Q: A tyrosine stands among the small and aliphatic side chains on one helical face of FlgB, a flagellar basal body rod protein from a Planctomycetota bacterium. A 65-residue minibinder lies along that face.

Target: MNLRAELDPFARLLDLAATQHRVIASNIANASTPGWKRRELDFDAALRAALEGGDSSHPSVRIDEESPVGPDGNSVQLERELVDLSKNTLLYQTLVRSTLSKTSMLRAAILGRGGV

Starting binder: MKKKLSKKQKEDYKEIASFLKRILKIAKEFIQEWKKAGFDDLAESLINEMSEAEKLLEEISEELK

Backbone model:
């Protein structure tokens, strides 16, 4: 059994969630920084790349051009970032649970339940 | 009597252990940032969920001995 092939999709999805977390955390940290423009990850495109296993190793982080820019030039909407943080938290927790279930099954297969 | 792990089985266990350590490292980053943002309930929930990953990692590490 090729463990790397079994775990790599989970690894890529977990890395995606970590990247999204860092983007959100950066926005939250800069919610009062004059001139800061909200960053965003194109999550759907990054998710497709992660599931397909291509060489797309760096999900695109870009400036969100749709959020309103405040008088200080900052476009972070803190309540939105906190909602996105909660959503990403749920995604990560779901991935962890799925990954732990997968690793338990692989561990059982590695032991070869054929010991008598 | 415990079965001895084959060389292949040990390599597979190390792969799983490495993966669990990666999950735990990422989780610690999330927990730290959630506490900074005031999401203590989310941080505590993830801490509790990570206990299963820690237990599995300890079990695998013990079997690698």
């Amino acid at each position: 059994m090729n463990l790397r092939a079994e775990l790599d999709p989970f690894a890529r999805l977990l890395d995606l969630a970590a990247t999204q977390h860092r983007v959100i955390a950066s926005n939250i940290a800069n919610a009062s920084t004059p001139g800061w423009k909200r960053r965003e990850l194109d999550f759907d495109a990054a998710l497709r790349a992660a599931l397909e296993g291509g060489d797309s190793s760096h999900p695109s982080v870009r400036i969100d051009e749709e959020s309103p820019v405040g008088p200080d030039g900052n476009s972070v909407q803190l309540e939105r970032e906190l909602v996105d943080l909660s959503k990403n938290t749920l995604l990560y927790q779901t991935l962890v649970r799925s990954t732990l279930s997968k690793t338990s099954m692989l561990r059982a297969a590695i032991l070869g339940r054929g010991g008598v | 009597m415990k079965k001895k792990l084959s060389k292949k089985q040990k390599e597979d266990y190390k792969e799983i252990a490495s993966f669990l350590k990666r999950i735990l490292k990422i989780a610690k980053e999330f927990i730290q940032e959630w506490k900074k943002a005031g999401f203590d309930d989310l941080a505590e929930s993830l801490i509790n969920e990570m206990s299963e990953a820690e237990k599995l990692l300890e079990e695998i590490s013990e079997e690698l001995k």

How do the two meet?

A: The binder's first helix runs past that tyrosine, the target's Y92, while its second lies beside the target's Q93, L100 and R107. All structures and outcomes here are computed, with no experimental confirmation. Changes are always to the binder, and the residues they touch belong to the target.

Q: The first step is M50L with E59M. M50 touches V96, and E59 forms a salt bridge with R107. What happens?

A: Predicted binding is weaker, so the starting design remains the baseline. L50 has no stable partner and M59 only grazes R107. Either lost contact could be responsible.

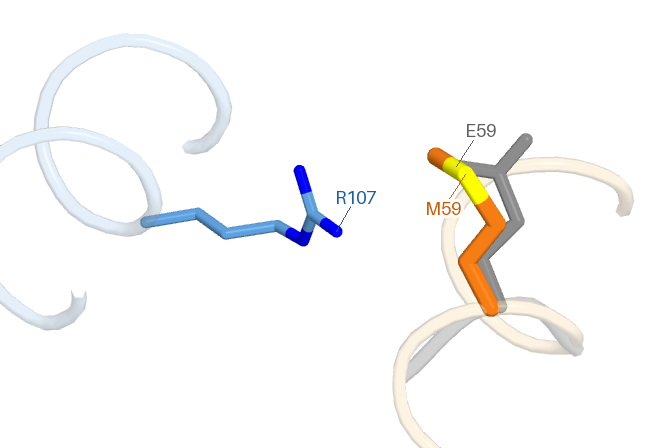
E59M beside the target's R107, with the old side chain gray, the new one orange and target residues blue. The close-ups each come from a single predicted structure, whose polar contacts are dashed; only those that persist from model to model count as bonds in the text.

Q: What about I16F, F30L, F39D and E49S? I16 touches L3 and T103; F30 meets A18, H21 and Y92; F39 covers L82 and L85; E49 pairs with R97.

A: A large predicted loss. The binder has no reliable placement, so contacts cannot identify a culprit.

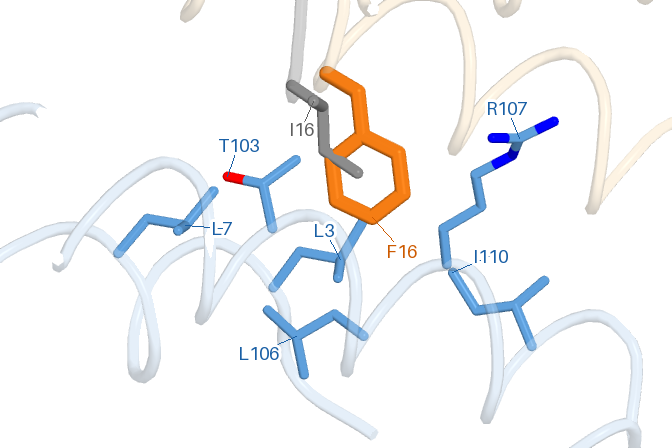
I16F with the target's L3, T103 and I110.

Q: Next are E33L and E52V. E33 rests against H21 and A25, while E52 hardly reaches L100.

A: The modelled interface improves, and this becomes the baseline. L33 adds L85, and V52 settles against L100. Nonpolar side chains plausibly suit these leucines, though neither change is isolated.

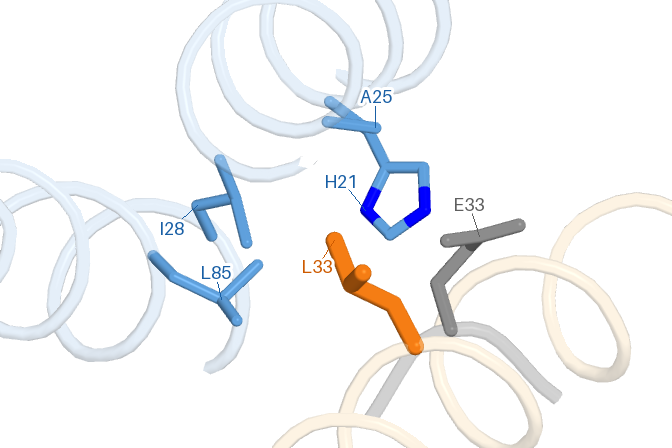
E33L near the target's H21, A25 and L85.

Q: And F30W with E49Y? F30 now touches H21, N88, T89 and Y92, while E49 hydrogen-bonds to Q93 and pairs with R97.

A: The pair is predicted to be very damaging and is dropped. The larger rings may crowd the interface, but the placement is too uncertain to tell.

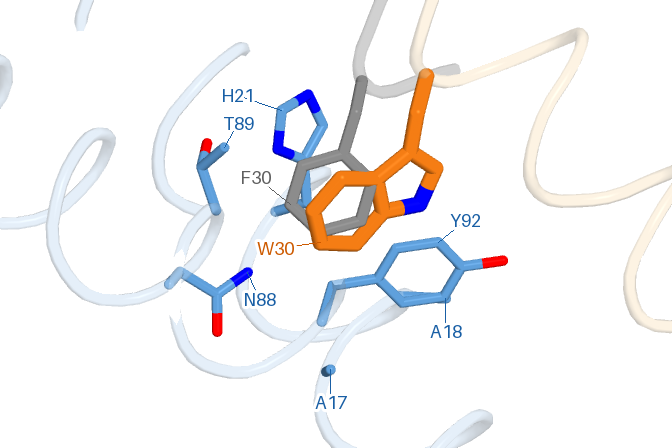
F30W among the target's H21, N88, T89 and Y92.

Q: Suppose F30T comes with E15Y, where E15 touches L3 and forms a salt bridge with R4?

A: That design is predicted to bind worse. Y15 reaches L7 and hydrogen-bonds to D8 but gives up the salt bridge, and T30 retains only Y92. Either could contribute.

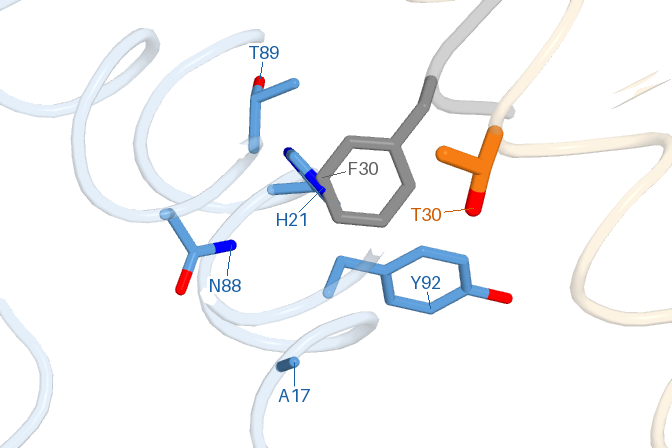
F30T with the target's H21, T89 and Y92.

Q: What does F30I do alone, at that same patch around Y92?

A: The modelled interface deteriorates. I30 keeps H21 and Y92 but loses N88 and T89, and some distant binder contacts with I110 disappear. A flat ring probably spans this patch better than a branched chain, so F30 stays.

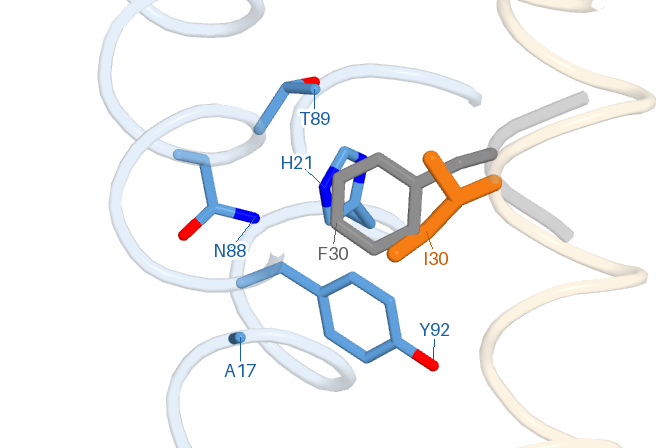
F30I with the target's H21, N88, T89 and Y92.

Q: Now E15V and I26A. E15 pairs with R4, and I26 lies against A18 and Y92.

A: Predicted binding is much weaker. V15 still touches L3 and R4 but has no charge, and A26 scarcely reaches Y92. Both lost attraction and lost packing may matter.

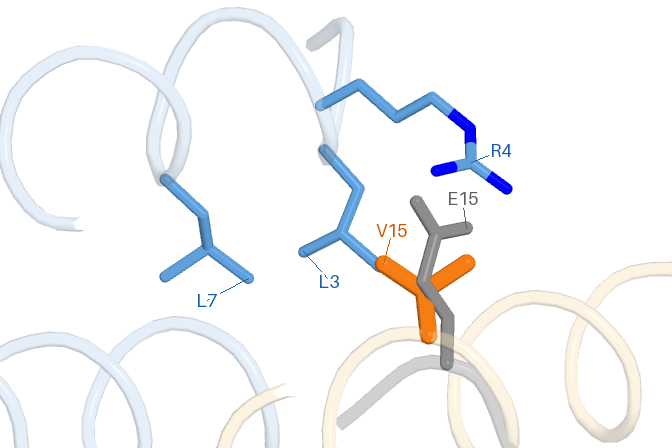
E15V near the target's L3 and R4.

Q: How about D12L, E49A, I60V and E63N? D12 touches L3 and I110, E49 engages Q93 and R97, I60 brushes R107, and E63 forms a salt bridge with R107.

A: The predicted loss is large, and the baseline holds. Several acidic groups vanish together, but without a dependable model of the complex the cause stays open.

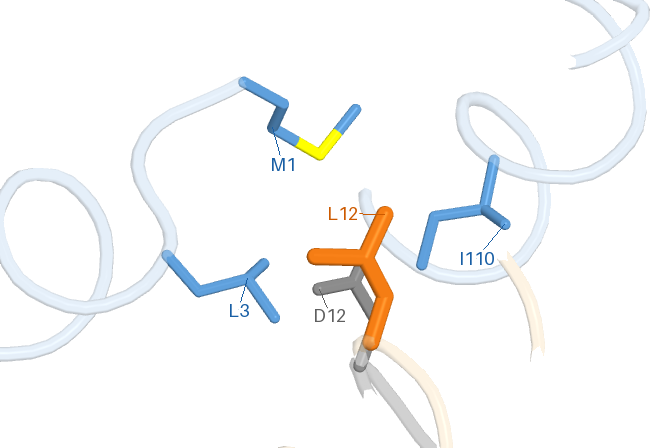
D12L beside the target's L3 and I110.

Q: Take A27I and L46H. A27 just brushes Y92, and L46 touches Q93.

A: Together they are predicted to be damaging. I27 reaches V96, while H46 meets Y92 and hydrogen-bonds to Q93. However, the binder's I16 loses T103 and its F19 loses F10 and L14, so the added bulk may shift the first helix.

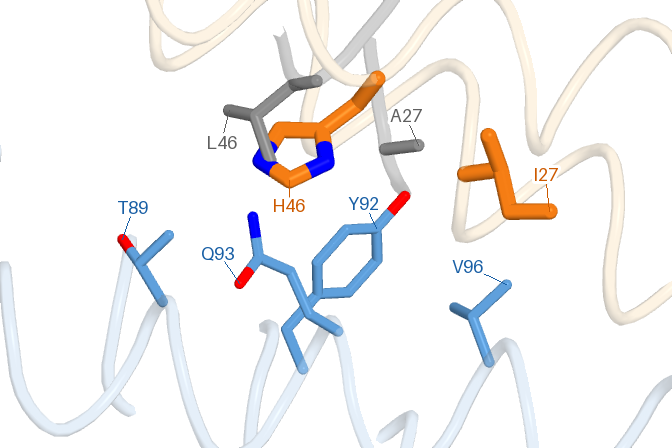
L46H and A27I near the target's Y92, Q93 and V96.

Q: What of L20Y? L20 makes only faint contact with L100.

A: A large predicted gain, and a new baseline. Y20 lies against L100 and T103 and hydrogen-bonds to T103. Its ring apparently fills space that leucine leaves open, while its hydroxyl finds a polar partner.

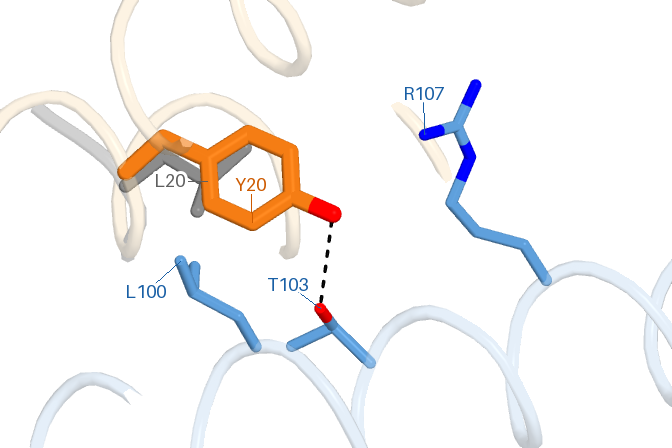
L20Y with the target's L100 and T103.

Q: And I26V, where isoleucine touches A18 and Y92?

A: It is predicted to be tolerated, with no clear gain. Valine keeps both contacts, suggesting that one carbon is dispensable. The baseline retains I26.

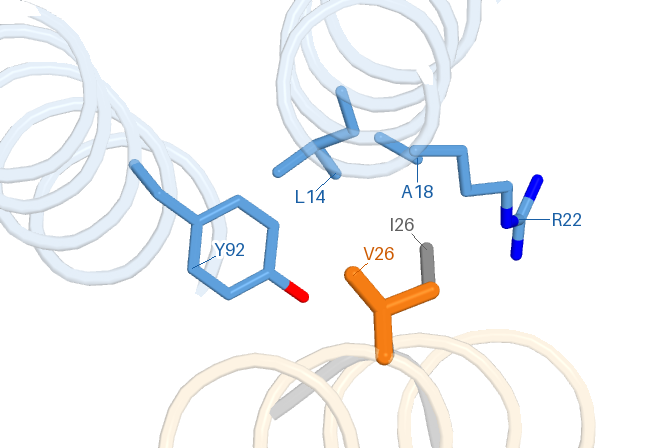
I26V near the target's A18 and Y92.

Q: Next come K3Q, F19A, L33T and V52E. K3 has no regular partner; F19 touches L7, F10, A11, L14 and T99; L33 meets H21, A25, I28 and L85; V52 touches L100.

A: Predicted binding is stronger, and all four enter the baseline. Q3 stays free, A19 only skims T99 and T103, T33 hydrogen-bonds to H21, and E52 still touches L100. The binder's R22 gains A11 and L14, and its I23 gains L100. Removing the ring may let the helix settle differently, but no single change can take the credit.

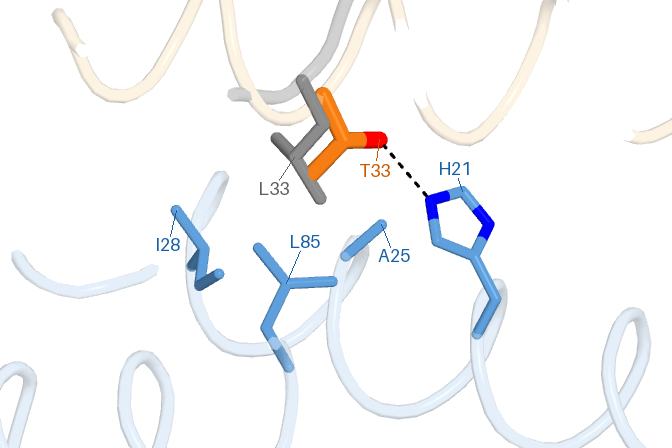
L33T among the target's H21, A25, I28 and L85.

Q: What about E15R, R22I, I26L and E63D? E15 pairs with R4; the binder's R22 touches A11 and L14 and pairs with D15; I26 meets L14, A18 and Y92; E63 now lacks a steady partner.

A: This variant is predicted to bind worse and is set aside. R15 puts positive charge beside R4, I22 cannot pair with D15, and L26 loses L14. These costs seem to outweigh a salt bridge from D63 to R107.

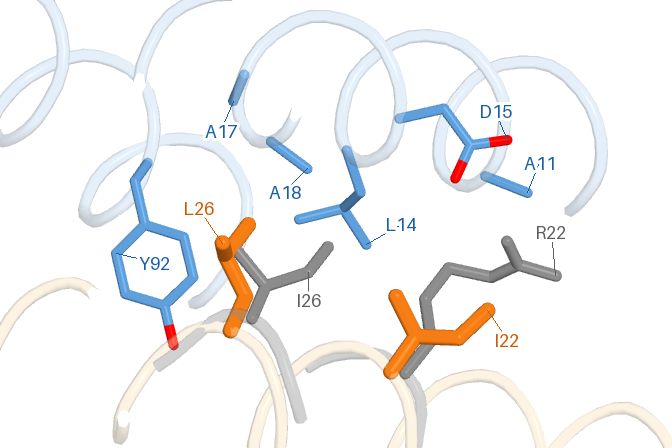
I26L and R22I near the target's L14, D15, A18 and Y92.

Q: And R22F with E49G? The binder's R22 has those same partners, and E49 hydrogen-bonds to Q93.

A: Predicted binding is about the same, so the baseline stands. F22 lies against A11, L14 and D15, perhaps replacing the salt bridge with packing. G49 loses Q93, suggesting that this hydrogen bond is not essential here.

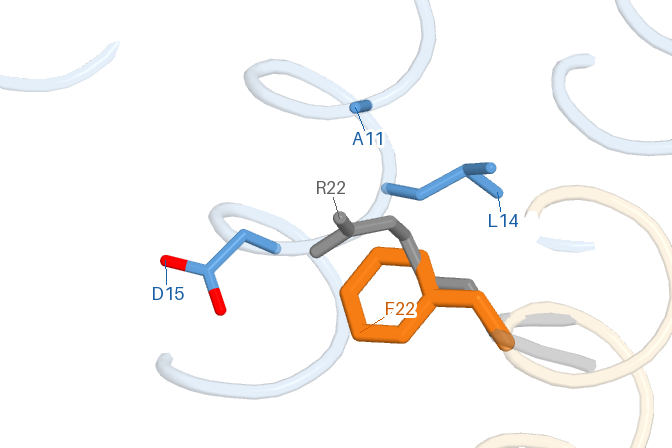
R22F with the target's A11, L14 and D15.

Q: Consider I26W, F39M, L46S and E63S. I26 touches L14, A18 and Y92; F39 meets L82; L46 meets T89 and Q93; E63 is free.

A: The modelled interface deteriorates sharply. W26 hydrogen-bonds to D15 but loses L14, M39 moves to L85 and S86, S46 keeps only a hydrogen bond to Q93, and S63 stays free. The binder's I23 also loses L14 and its A27 loses Y92, so tryptophan may be prying the helix away, though its effect is not isolated.

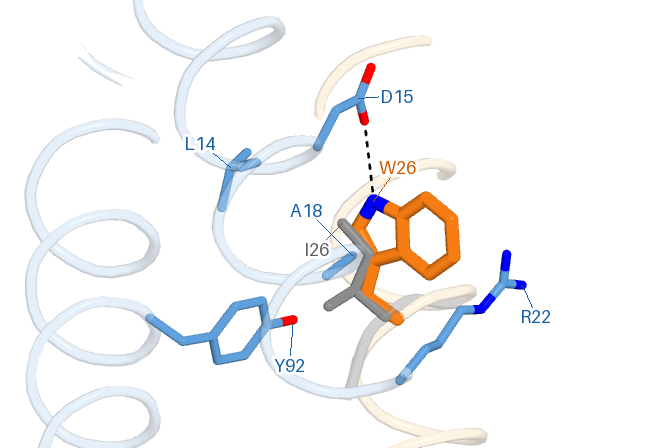
I26W among the target's L14, D15, A18 and Y92.

Q: How does Y13W fare? Y13 rests against I110.

A: It is predicted to be neutral, and Y13 stays. W13 adds R107 and L111, but those extra contacts bring no evident benefit.

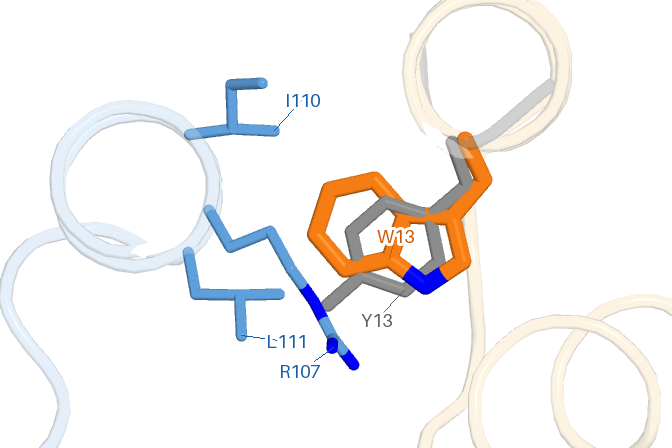
Y13W beside the target's R107, I110 and L111.

Q: Then Y13L, E15M, Y20L and I26S? Y13 touches I110, E15 pairs with R4, Y20 meets L100 and hydrogen-bonds to T103, and I26 spans L14, A18 and Y92.

A: The result is a large predicted loss. L13 adds R107, but M15 forfeits the salt bridge, L20 hardly reaches its partners, and S26 keeps only Y92, with a hydrogen bond. Undoing the earlier gain at position 20 probably contributes.

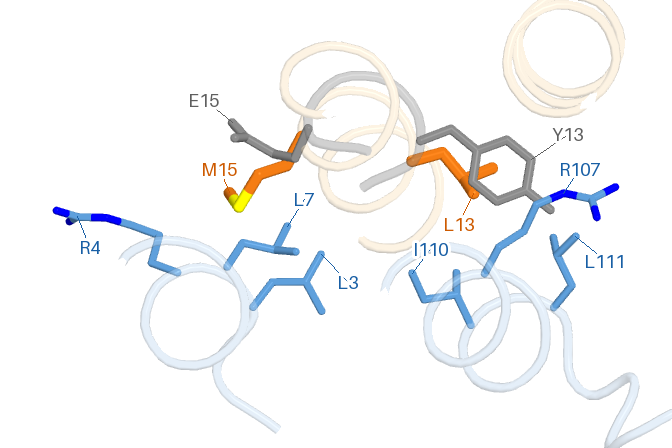
E15M and Y13L near the target's R4, R107 and I110.

Q: What does I26V do on this baseline, where I26 touches L14 as well as A18 and Y92?

A: Again, predicted binding is essentially unchanged. V26 keeps A18 and Y92 but lets go of L14, which suggests that this particular contact is optional. I26 is retained.

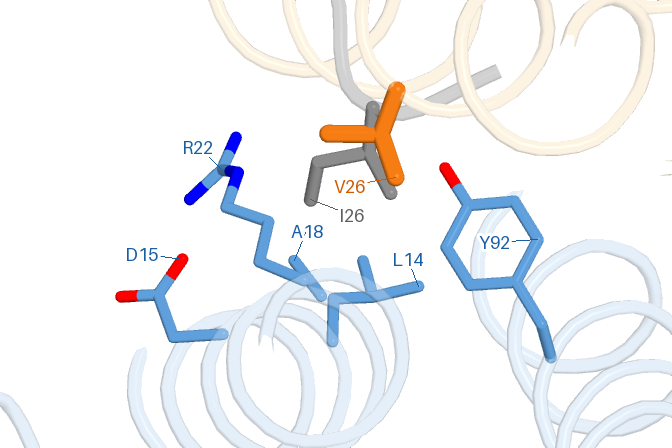
I26V with the target's L14, A18 and Y92.

Q: Which design comes out best overall?

A: The one carrying K3Q, F19A, L20Y and E33T, with position 52 back at glutamate. It is predicted to bind much better than the start, and its interface is modelled with confidence.

Final binder: MKQKLSKKQKEDYKEIASAYKRILKIAKEFIQTWKKAGFDDLAESLINEMSEAEKLLEEISEELK

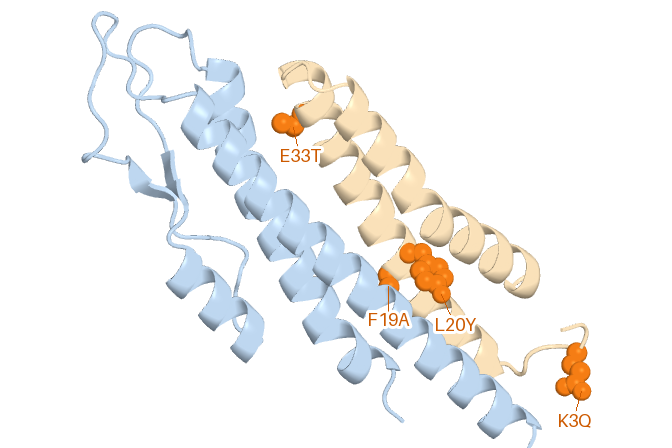
The final complex, with the target pale blue, the binder pale orange and side chains that differ from the start as orange spheres.

Q: What does this target want from a binder?

A: The predictions favor a closely fitted first helix. The clearest evidence supports tyrosine at binder position 20, against the target's L100 and T103, and phenylalanine at 30, beside its Y92. Position 26 suits isoleucine or valine, while I16 and I23, along with W34, supply further nonpolar contact in the models. Alanine at 19 and threonine at 33 are favored as part of a group.

Glutamate at 15, facing the target's R4, looks worth keeping, although it is only ever replaced alongside other changes. Position 13 accepts tyrosine or tryptophan, and 22 accepts arginine or, together with E49G, phenylalanine.

The predictions argue against shrinking the ring at 20 or 30 and, less directly, against very small or very bulky residues at 26 and positive charge at 15. Extra contacts alone do not assure stronger predicted binding.